Side-chain swaps in a minibinder against a TerD family protein

The target was a TerD family protein from an unclassified Streptomyces.

Target sequence: MNDLTKGIRKAEIAVKWDPSPSGQPPTDLDLVAATYLTSDPQGEPAYLVHFDRRSPDGTITLNRDSKDGKGFGWDEVLTVEFERLDPRYARVVVGVIIQQRPDRRTFVSVGNPKLRIREGYTDLAADDFGGVLGATAATVGEFLRTDSGTWDFYPGVHGYEDDPTSFTSAMGATARS

Starting binder sequence: QPLSPWQHYFLTRQFINGLEEEEAEEEEKEEGLSPEEKEERAVERKRRRKREGDEFYRRLAEQ

Structure prediction before any mutation:
């Protein structure tokens, strides 16, 4: 084992997409992060960071450039400072949700979606959501605290095609095995 | 009875998107109006959205 692997200390999760055509209902994305207690790592999250809710201690932040994907940069950037997360938290799951509308929308309808996950200048993951076109939501990364207190990153974009409320259960349930 | 973190997300997103849809529909119906009439409607719409938003969040806080 290379002992230079110190785990992930800080991550930036960024997503961007093109705006919907003029005169059509928007198909837009939300970035969310669910943080779980060591005592209940697969249950209800201790908190959820989203467009209308910040983390209690400022360790997880969400910055938005545009609601409808019109910027040249990244539309939403979520930052996690794992080194500052209280020891009682053992798991962070990051998701991308298509904003709910009366008609069902999936990633096939989202304009050129892109994902980038980095630590500093190191690329950890990138995706274009091409594998989850039928999904209404996806997890895009899972971070787990090890016994030694470092954080491991588990990449993968995993889509969920059911009712969006079932996605919340899927985020809690891990599929690492 | 507190709302779960996910219930909070879904309720707030649904509310905000509903307001945006109403705004878009109103603006579409106003296409034939003068610029001055459109501006007057936009100001009143913004005031109404603020009042509706304040009431929505007040009700959420009472949960």
């Amino acid at each position: 084992m290379n002992d230079l692997t110190k785990g992930i200390r800080k991550a930036e999760i960024a997503v961007k997409w093109d705006p919907s055509p003029s005169g059509q209902p928007p198909t837009d994305l939300d970035l969310v992060a669910a943080t779980y207690l060591t005592s209940d790592p697969q249950g209800e999250p201790a908190y959820l960071v989203h467009f209308d809710r910040r983390s209690p201690d400022g360790t997880i932040t969400l910055n938005r450039d545009s609601k409808d994907g019109k910027g040249f940069g990244w539309d939403e950037v979520l930052t996690v400072e794992f080194e500052r997360l209280d020891p009682r938290y053992a798991r962070v799951v990051v998701g991308v949700i298509i904003q709910q509308r009366p008609d069902r929308r999936t990633f096939v309808s989202v304009g050129n979606p892109k994902l980038r996950i980095r630590e500093g200048y190191t690329d950890l993951a990138a995706d274009d959501f091409g594998g989850v076109l039928g999904a209404t939501a996806a997890t895009v990364g899972e971070f787990l605290r090890t016994d030694s207190g470092t954080w491991d990153f588990y990449p993968g974009v995993h889509g969920y095609e059911d009712d969006p409320t079932s996605f919340t259960s899927a985020m809690g349930a891990t599929a690492r095995s | 009875q507190p709302l779960s973190p996910w219930q909070h997300y879904f309720l707030t997103r649904q509310f905000i998107n509903g307001l945006e849809e109403e705004e878009a529909e109103e603006e579409e119906k106003e296409e034939g109006l003068s610029p001055e009439e459109k501006e007057e409607r936009a100001v009143e719409r913004k005031r109404r959205r603020k009042r509706e938003g304040d009431e929505f969040y007040r009700r959420l806080a009472e949960q």

All structures and effects on binding were computed, and none has been checked by experiment.

1. The first mutant had glutamate in place of Tyr9, methionine in place of Phe10, isoleucine in place of Arg13 and glycine in place of Glu20, all on the binder's first helix. Tyr9 had hydrogen-bonded to target Asp30, and Arg13 had formed a salt bridge with it. Phe10 had rested on target Pro164 and Thr168, while Glu20 had grazed target Arg101. For binding, the set was predicted to be severely detrimental. No reliable complex emerged, possibly because Asp30 had lost these partners and gained an acidic neighbor. The starting design remained the baseline.

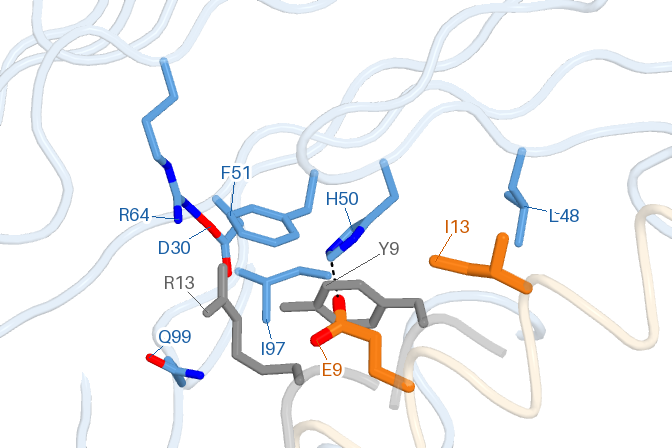
Glutamate in place of Tyr9 and isoleucine in place of Arg13, with old side chains gray, new ones orange, and target residues, including Asp30 and Phe51, blue. Here and below, any dashes link polar atoms that lie close in one sampled model; the text counts only contacts that most of the models share.

2. Next came tyrosine in place of His8, a first-helix residue that had hydrogen-bonded to target His50 and Arg53 and lain against Asp52 and Arg53. Compared with the baseline, this was predicted to make a better binder. Tyr8 lay across target His50, Asp52 and Arg53 and hydrogen-bonded to Asp52. The larger ring probably covered this polar patch more fully while still offering a hydrogen bond. This mutant became the baseline.

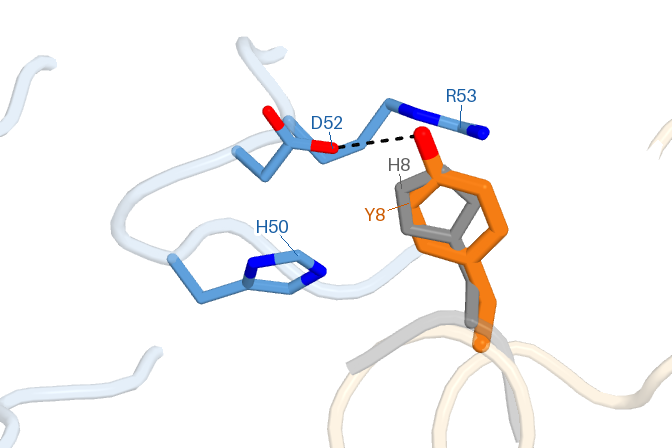
Tyrosine in place of His8, beside target His50, Asp52 and Arg53.

3. This mutant carried arginine in place of Ser4, phenylalanine in place of Tyr8, serine in place of Tyr9 and tyrosine in place of Arg13. Ser4, in the opening loop, had brushed target Glu44, Tyr8 had bonded to target Asp52, and Tyr9 and Arg13 had engaged target Asp30 and Phe51. Grafting these onto the baseline greatly loosened its predicted grip. The binder could not be placed with confidence, plausibly because the groups pairing with both aspartates were gone.

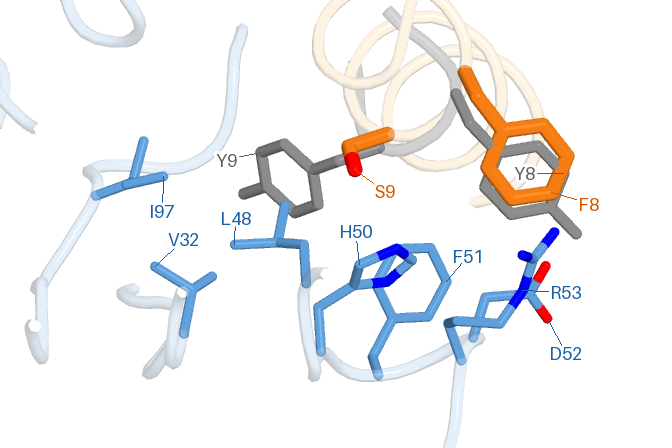
Serine in place of Tyr9 and phenylalanine in place of Tyr8, laid onto the baseline's pose near target His50, Phe51, Asp52 and Arg53.

4. Valine went in place of Thr12, which had only skimmed target His50, Phe51 and Asp52 from the first helix. As far as binding went, the swap was predicted to be about neutral. Val12 settled against target Phe51 and Asp52, while binder Trp6 lost contact with target Val32. Valine is nearly threonine's shape, so little may have changed overall. The baseline kept threonine.

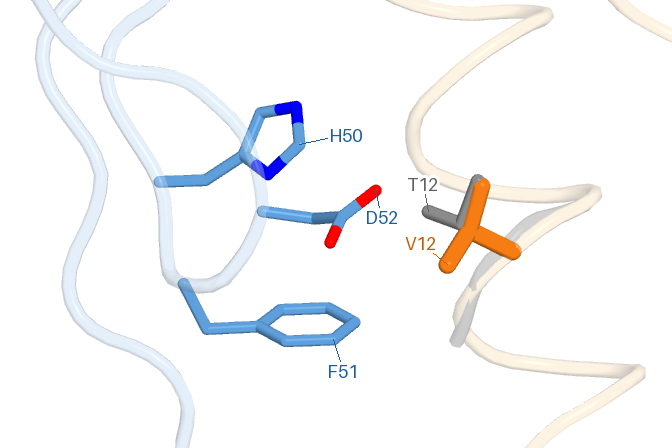
Valine in place of Thr12, beside target His50, Phe51 and Asp52.

5. Histidine in place of Tyr8 came with valine in place of Thr12, phenylalanine in place of Leu33 and glutamate in place of Arg51. Tyr8 had covered target His50, Asp52 and Arg53, with Thr12 at the fringe of that patch. Binder Leu33, in a loop, and Arg51, on the second helix, had no lasting target contact. The predicted result was a poorer binder than the baseline. His8 hydrogen-bonded to target Asp52 and Arg53 but no longer reached His50, and binder Pro5 and Ile16 lost target Pro45 and Phe51, respectively. Val12 met target Phe51 and Asp52, while the other new residues stayed clear. Given the earlier single swaps, histidine was the likeliest cause.

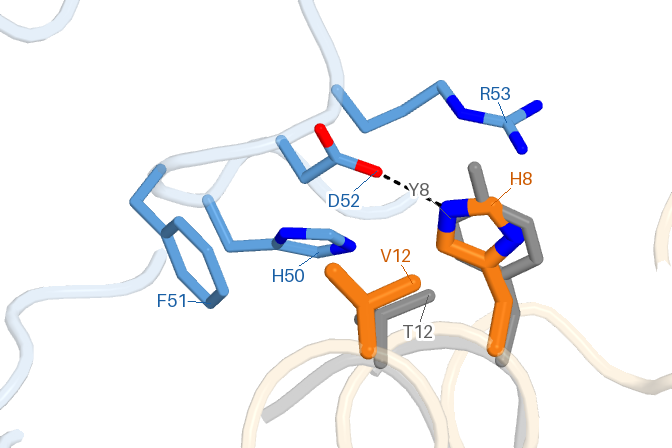
Histidine in place of Tyr8 and valine in place of Thr12, with target His50, Phe51, Asp52 and Arg53.

6. Isoleucine was tried alone in place of Arg13, which had paired with target Asp30 and leaned on Phe51 and Gln99, close to the target's like-charged Arg64. Putting it into the baseline sharply weakened the modeled hold. Ile13 still touched Phe51 and Gln99, but the salt bridge was gone, and binder Asn17 and Glu21 let go of target Arg101. New contacts from binder Ser4, Pro5 and Thr12 did not compensate, suggesting that packing was a poor substitute for the charge pair.

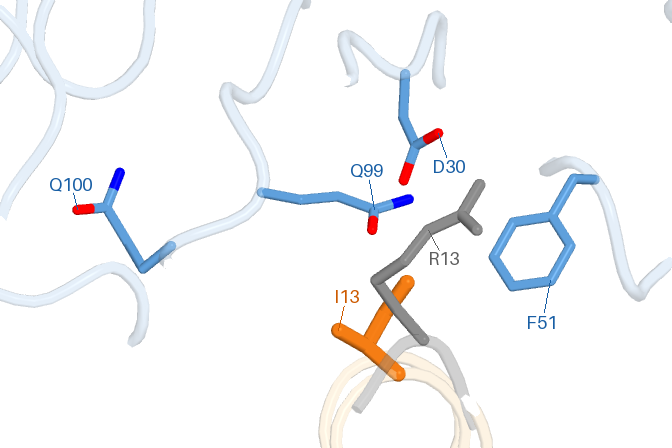
Isoleucine in place of Arg13, with target Asp30, Phe51, Gln99 and Gln100.

7. Here the swaps were phenylalanine in place of Trp6, valine in place of Tyr8, methionine in place of Tyr9 and aspartate in place of Arg13. Trp6 had sat in a largely hydrophobic target patch including Val32, Leu48, Ile97, Phe167 and Met171, and the others had bonded to target Asp52 or Asp30. In binding terms, the combination was computed to be very harmful. No dependable arrangement was found. Shrinking so many central side chains probably removed both packing and polar bonds.

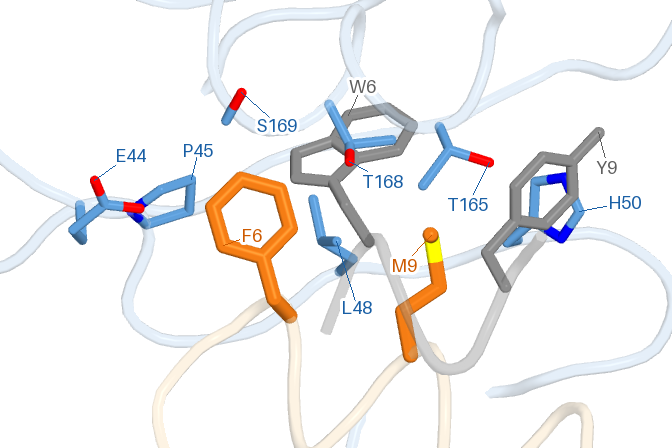
Phenylalanine in place of Trp6 and methionine in place of Tyr9, near target Pro45, Leu48, His50 and Thr168.

8. Glutamate went in place of Arg13, the salt-bridge partner of target Asp30. Relative to the baseline, this was predicted to leave a far poorer binder. Its position on the target was uncertain, so no new contacts could be read. Reversing the charge presumably set one carboxylate against another, and the target's nearby Arg64 apparently offered no rescue.

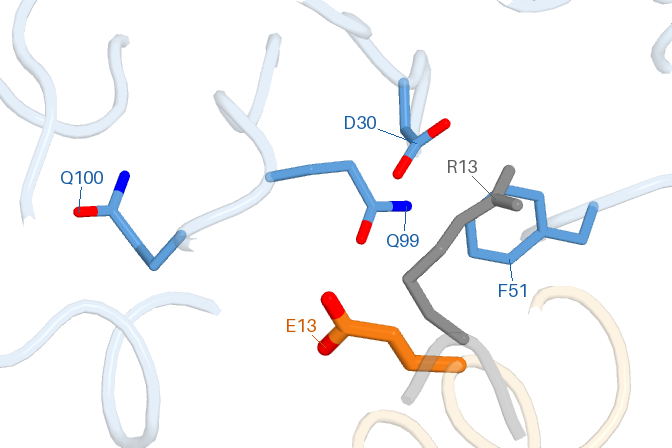
Glutamate in place of Arg13, with target Asp30, Phe51, Gln99 and Gln100.

9. This mutant had leucine in place of each of Arg13, Asn17 and Tyr57, plus arginine in place of Glu21. Arg13 had paired with target Asp30, Asn17 and Glu21 had met target Arg101, and Tyr57 had hydrogen-bonded to target Asp52. Adding these swaps to the baseline drastically loosened its expected grip. No trustworthy binding mode resulted. Leucine side chains cannot hydrogen-bond, and Arg21 may have repelled target Arg101, though losing Arg13 could have been enough.

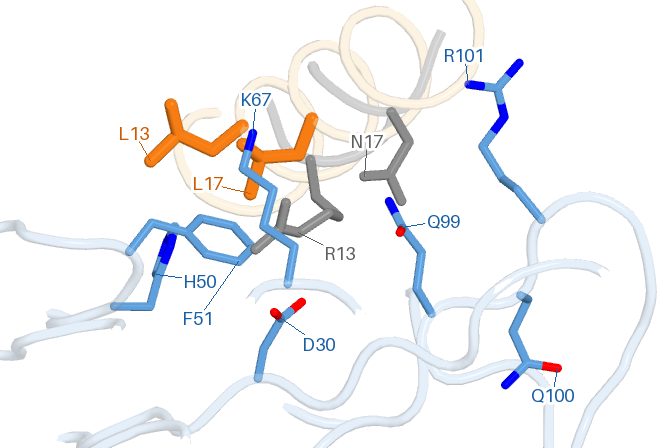
Leucine in place of both Arg13 and Asn17, near target Asp30, Phe51, Gln99 and Arg101.

10. Phenylalanine went in place of Tyr57, which had reached from the second helix to lie against target Asp52 and hydrogen-bond to it. For binding, the swap was predicted to be detrimental. Phe57 made only glancing contact with Asp52. Elsewhere, binder Thr12 gained target Phe51 and binder Pro5 lost target Pro45. Since only a hydroxyl had been removed, its hydrogen bond was probably what mattered.

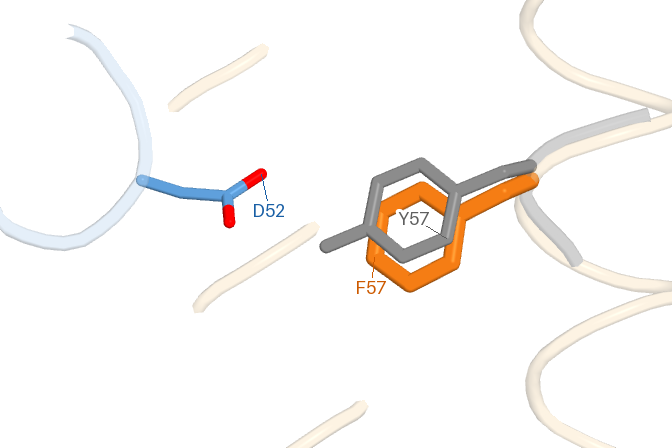
Phenylalanine in place of Tyr57, beside target Asp52.

11. Histidine in place of Phe10 was combined with asparagine in place of Thr12, tyrosine in place of Arg13 and serine in place of Asn17. On the target, Gln100, Pro164 and Thr168 had met binder Phe10, Asp30 had held binder Arg13, and Arg101 had touched binder Asn17. Thr12 had made only light contact. Against the baseline, the prediction was a much weaker binder. Its placement was unresolved, and the missing Arg13 salt bridge was a reasonable suspect, though the swaps could not be separated.

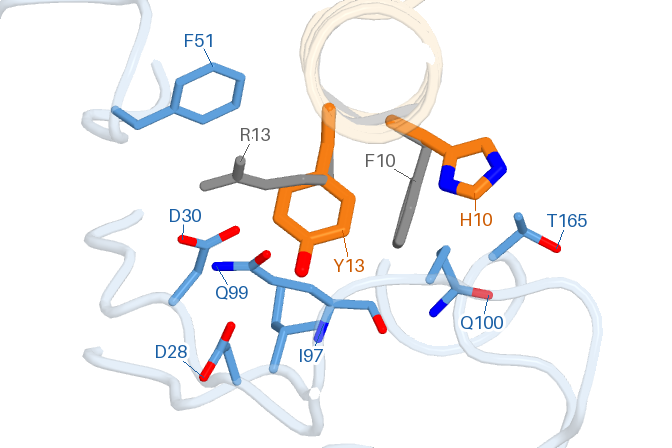
Tyrosine in place of Arg13 and histidine in place of Phe10, laid onto the baseline's pose near target Asp30, Phe51, Gln100 and Thr165.

12. Valine went in place of both Phe10 and Thr12, with aspartate in place of Glu21 and lysine in place of the binder's Glu52. Phe10 had lain on target Gln100, Pro164 and Thr168, and Thr12 had skimmed target His50 through Asp52. Glu21 had paired with target Arg101, while Glu52, on the second helix, had no persistent target partner. Grafting the set onto the baseline improved its predicted grip. Val10 met target Thr165, Val12 met target Phe51 and Asp52, Asp21 kept the salt bridge, and Lys52 stayed off the interface. Binder Ser4 gained a hydrogen bond to target Glu44 and binder Pro5 reached target Tyr47, while binder Trp6 left target Val32 and Pro45. The helix may have seated a little differently, but no single swap could be credited. All were carried into the new baseline.

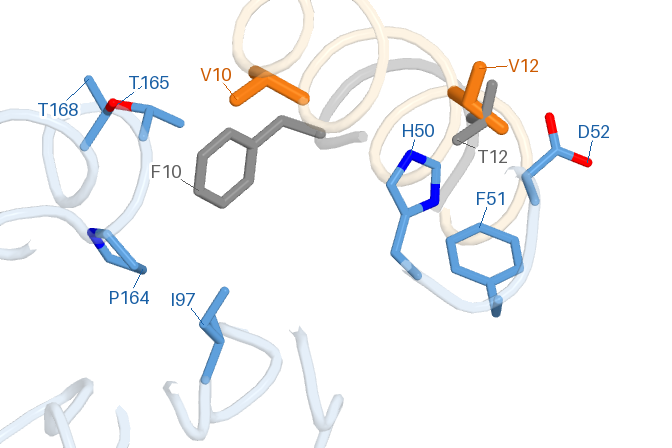
Valine in place of both Phe10 and Thr12, near target Phe51, Asp52, Pro164, Thr165 and Thr168.

13. Tyrosine was put in place of Val12, which had rested on target Phe51 and Asp52. As far as binding went, the computed effect was unfavorable. Tyr12 added contact with target His50 and a hydrogen bond to Asp52, but binder Tyr8 lost its own bond to Asp52 and its packing against target His50 and Arg53. One helical turn apart, the two tyrosines seemed to compete for the same patch. Valine stayed.

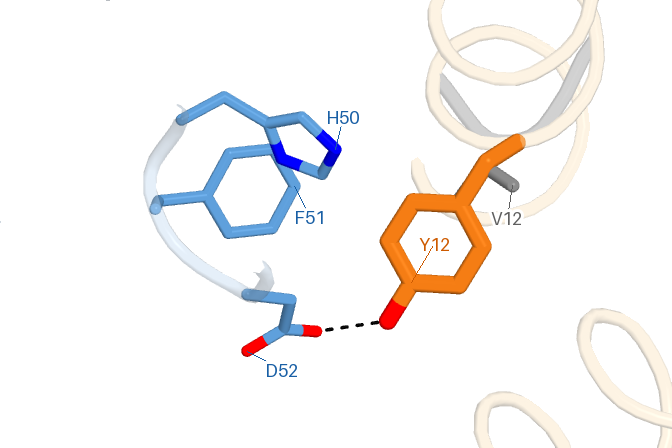
Tyrosine in place of Val12, beside target His50, Phe51 and Asp52.

14. This mutant had phenylalanine in place of Tyr9 and leucine in place of each of Tyr8, Val12 and Glu20. Tyr9 had hydrogen-bonded to target Asp30 and Gln99, and Tyr8 to target Asp52 and Arg53. Val12 had touched target Phe51 and Asp52, and Glu20 had by now formed a salt bridge with target Arg101. Beside the baseline, it was expected to be a far poorer binder. No convincing complex formed even with Arg13 retained, suggesting that hydrophobic side chains could not stand in for the surrounding polar bonds.

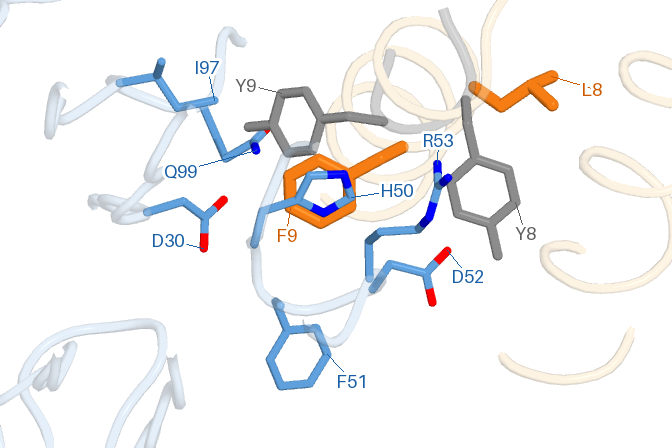
Phenylalanine in place of Tyr9 and leucine in place of Tyr8, near target Asp30, Asp52, Arg53 and Gln99.

15. Asparagine in place of Tyr9 came with lysine in place of Arg13, aspartate in place of Glu20 and threonine in place of Asp21. Tyr9 and Arg13 had bonded to target Asp30 and Gln99, and both acids had paired with target Arg101. Building these into the baseline greatly weakened its modeled hold. The binder found no well-defined seat. Keeping a positive charge at position 13 was insufficient in this company, although lysine itself could not be judged.

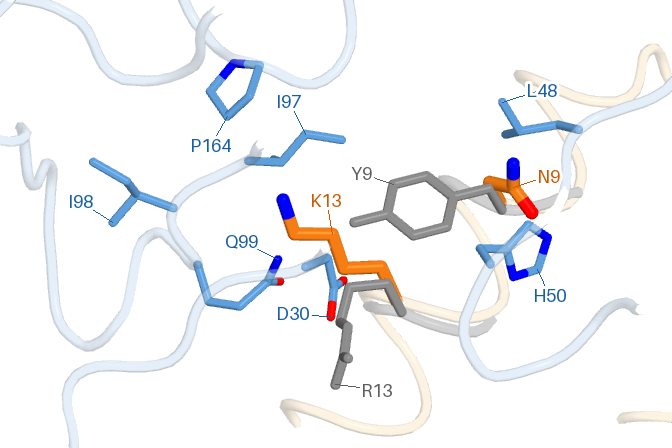
Lysine in place of Arg13 and asparagine in place of Tyr9, laid onto the baseline's pose near target Asp30, His50, Ile97 and Gln99.

16. Histidine went in place of Arg13, which had salt-bridged to target Asp30, hydrogen-bonded to Gln99 and lain against Phe51. For binding, the swap was predicted to be strongly detrimental. His13 hydrogen-bonded to target Asp30 and Gln99 and kept the packing, and binder Tyr9 gained target Val32, but the salt bridge disappeared. Histidine is shorter and mostly uncharged, so the site probably needed arginine's charge and reach.

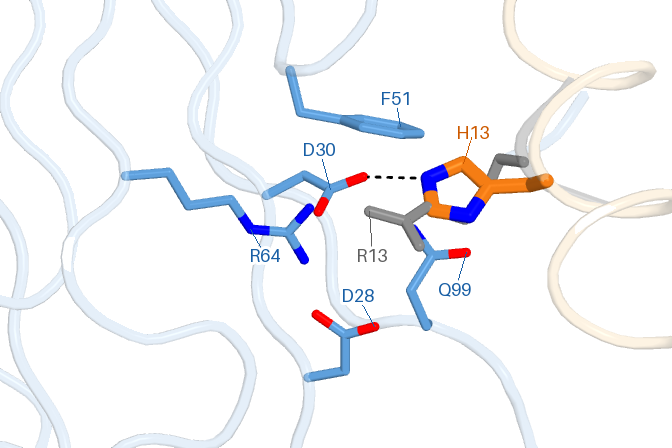
Histidine in place of Arg13, with target Asp28, Asp30, Phe51, Arg64 and Gln99.

The best design was mutant 12, predicted to bind far better than the start, with a confidently modeled interface. It carried Tyr8 from mutant 2 together with Val10, Val12, Asp21 and Lys52.

Final binder sequence: QPLSPWQYYVLVRQFINGLEDEEAEEEEKEEGLSPEEKEERAVERKRRRKRKGDEFYRRLAEQ

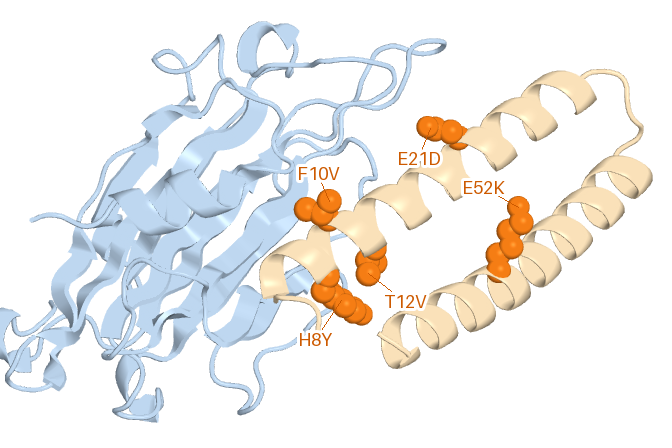
The whole final complex, with the target pale blue, the binder pale orange and side chains that differ from the start as orange spheres.

Overall, the predictions favored a helix that combined aromatic packing with specific polar partners. The clearest preference was for arginine at binder position 13, facing target Asp30. They also favored tyrosine over histidine at position 8 and over phenylalanine at position 57, both hydrogen-bonding to target Asp52. Binder Trp6 covered target Leu48, Ile97 and Phe167, and binder Tyr9 bonded to target Asp30 and Gln99. Both looked worth keeping, though neither was swapped alone.

Around that core, the favored design had valines at positions 10 and 12, Ile16 against target Phe51, and Asn17 with acids at 20 and 21 facing target Arg101, although none of these was shown to help by itself. The predictions argued against isoleucine, histidine or an acid at 13, a bulky ring at 12 that could crowd Tyr8, and trading the interface's hydrogen-bonding groups for plain hydrocarbon.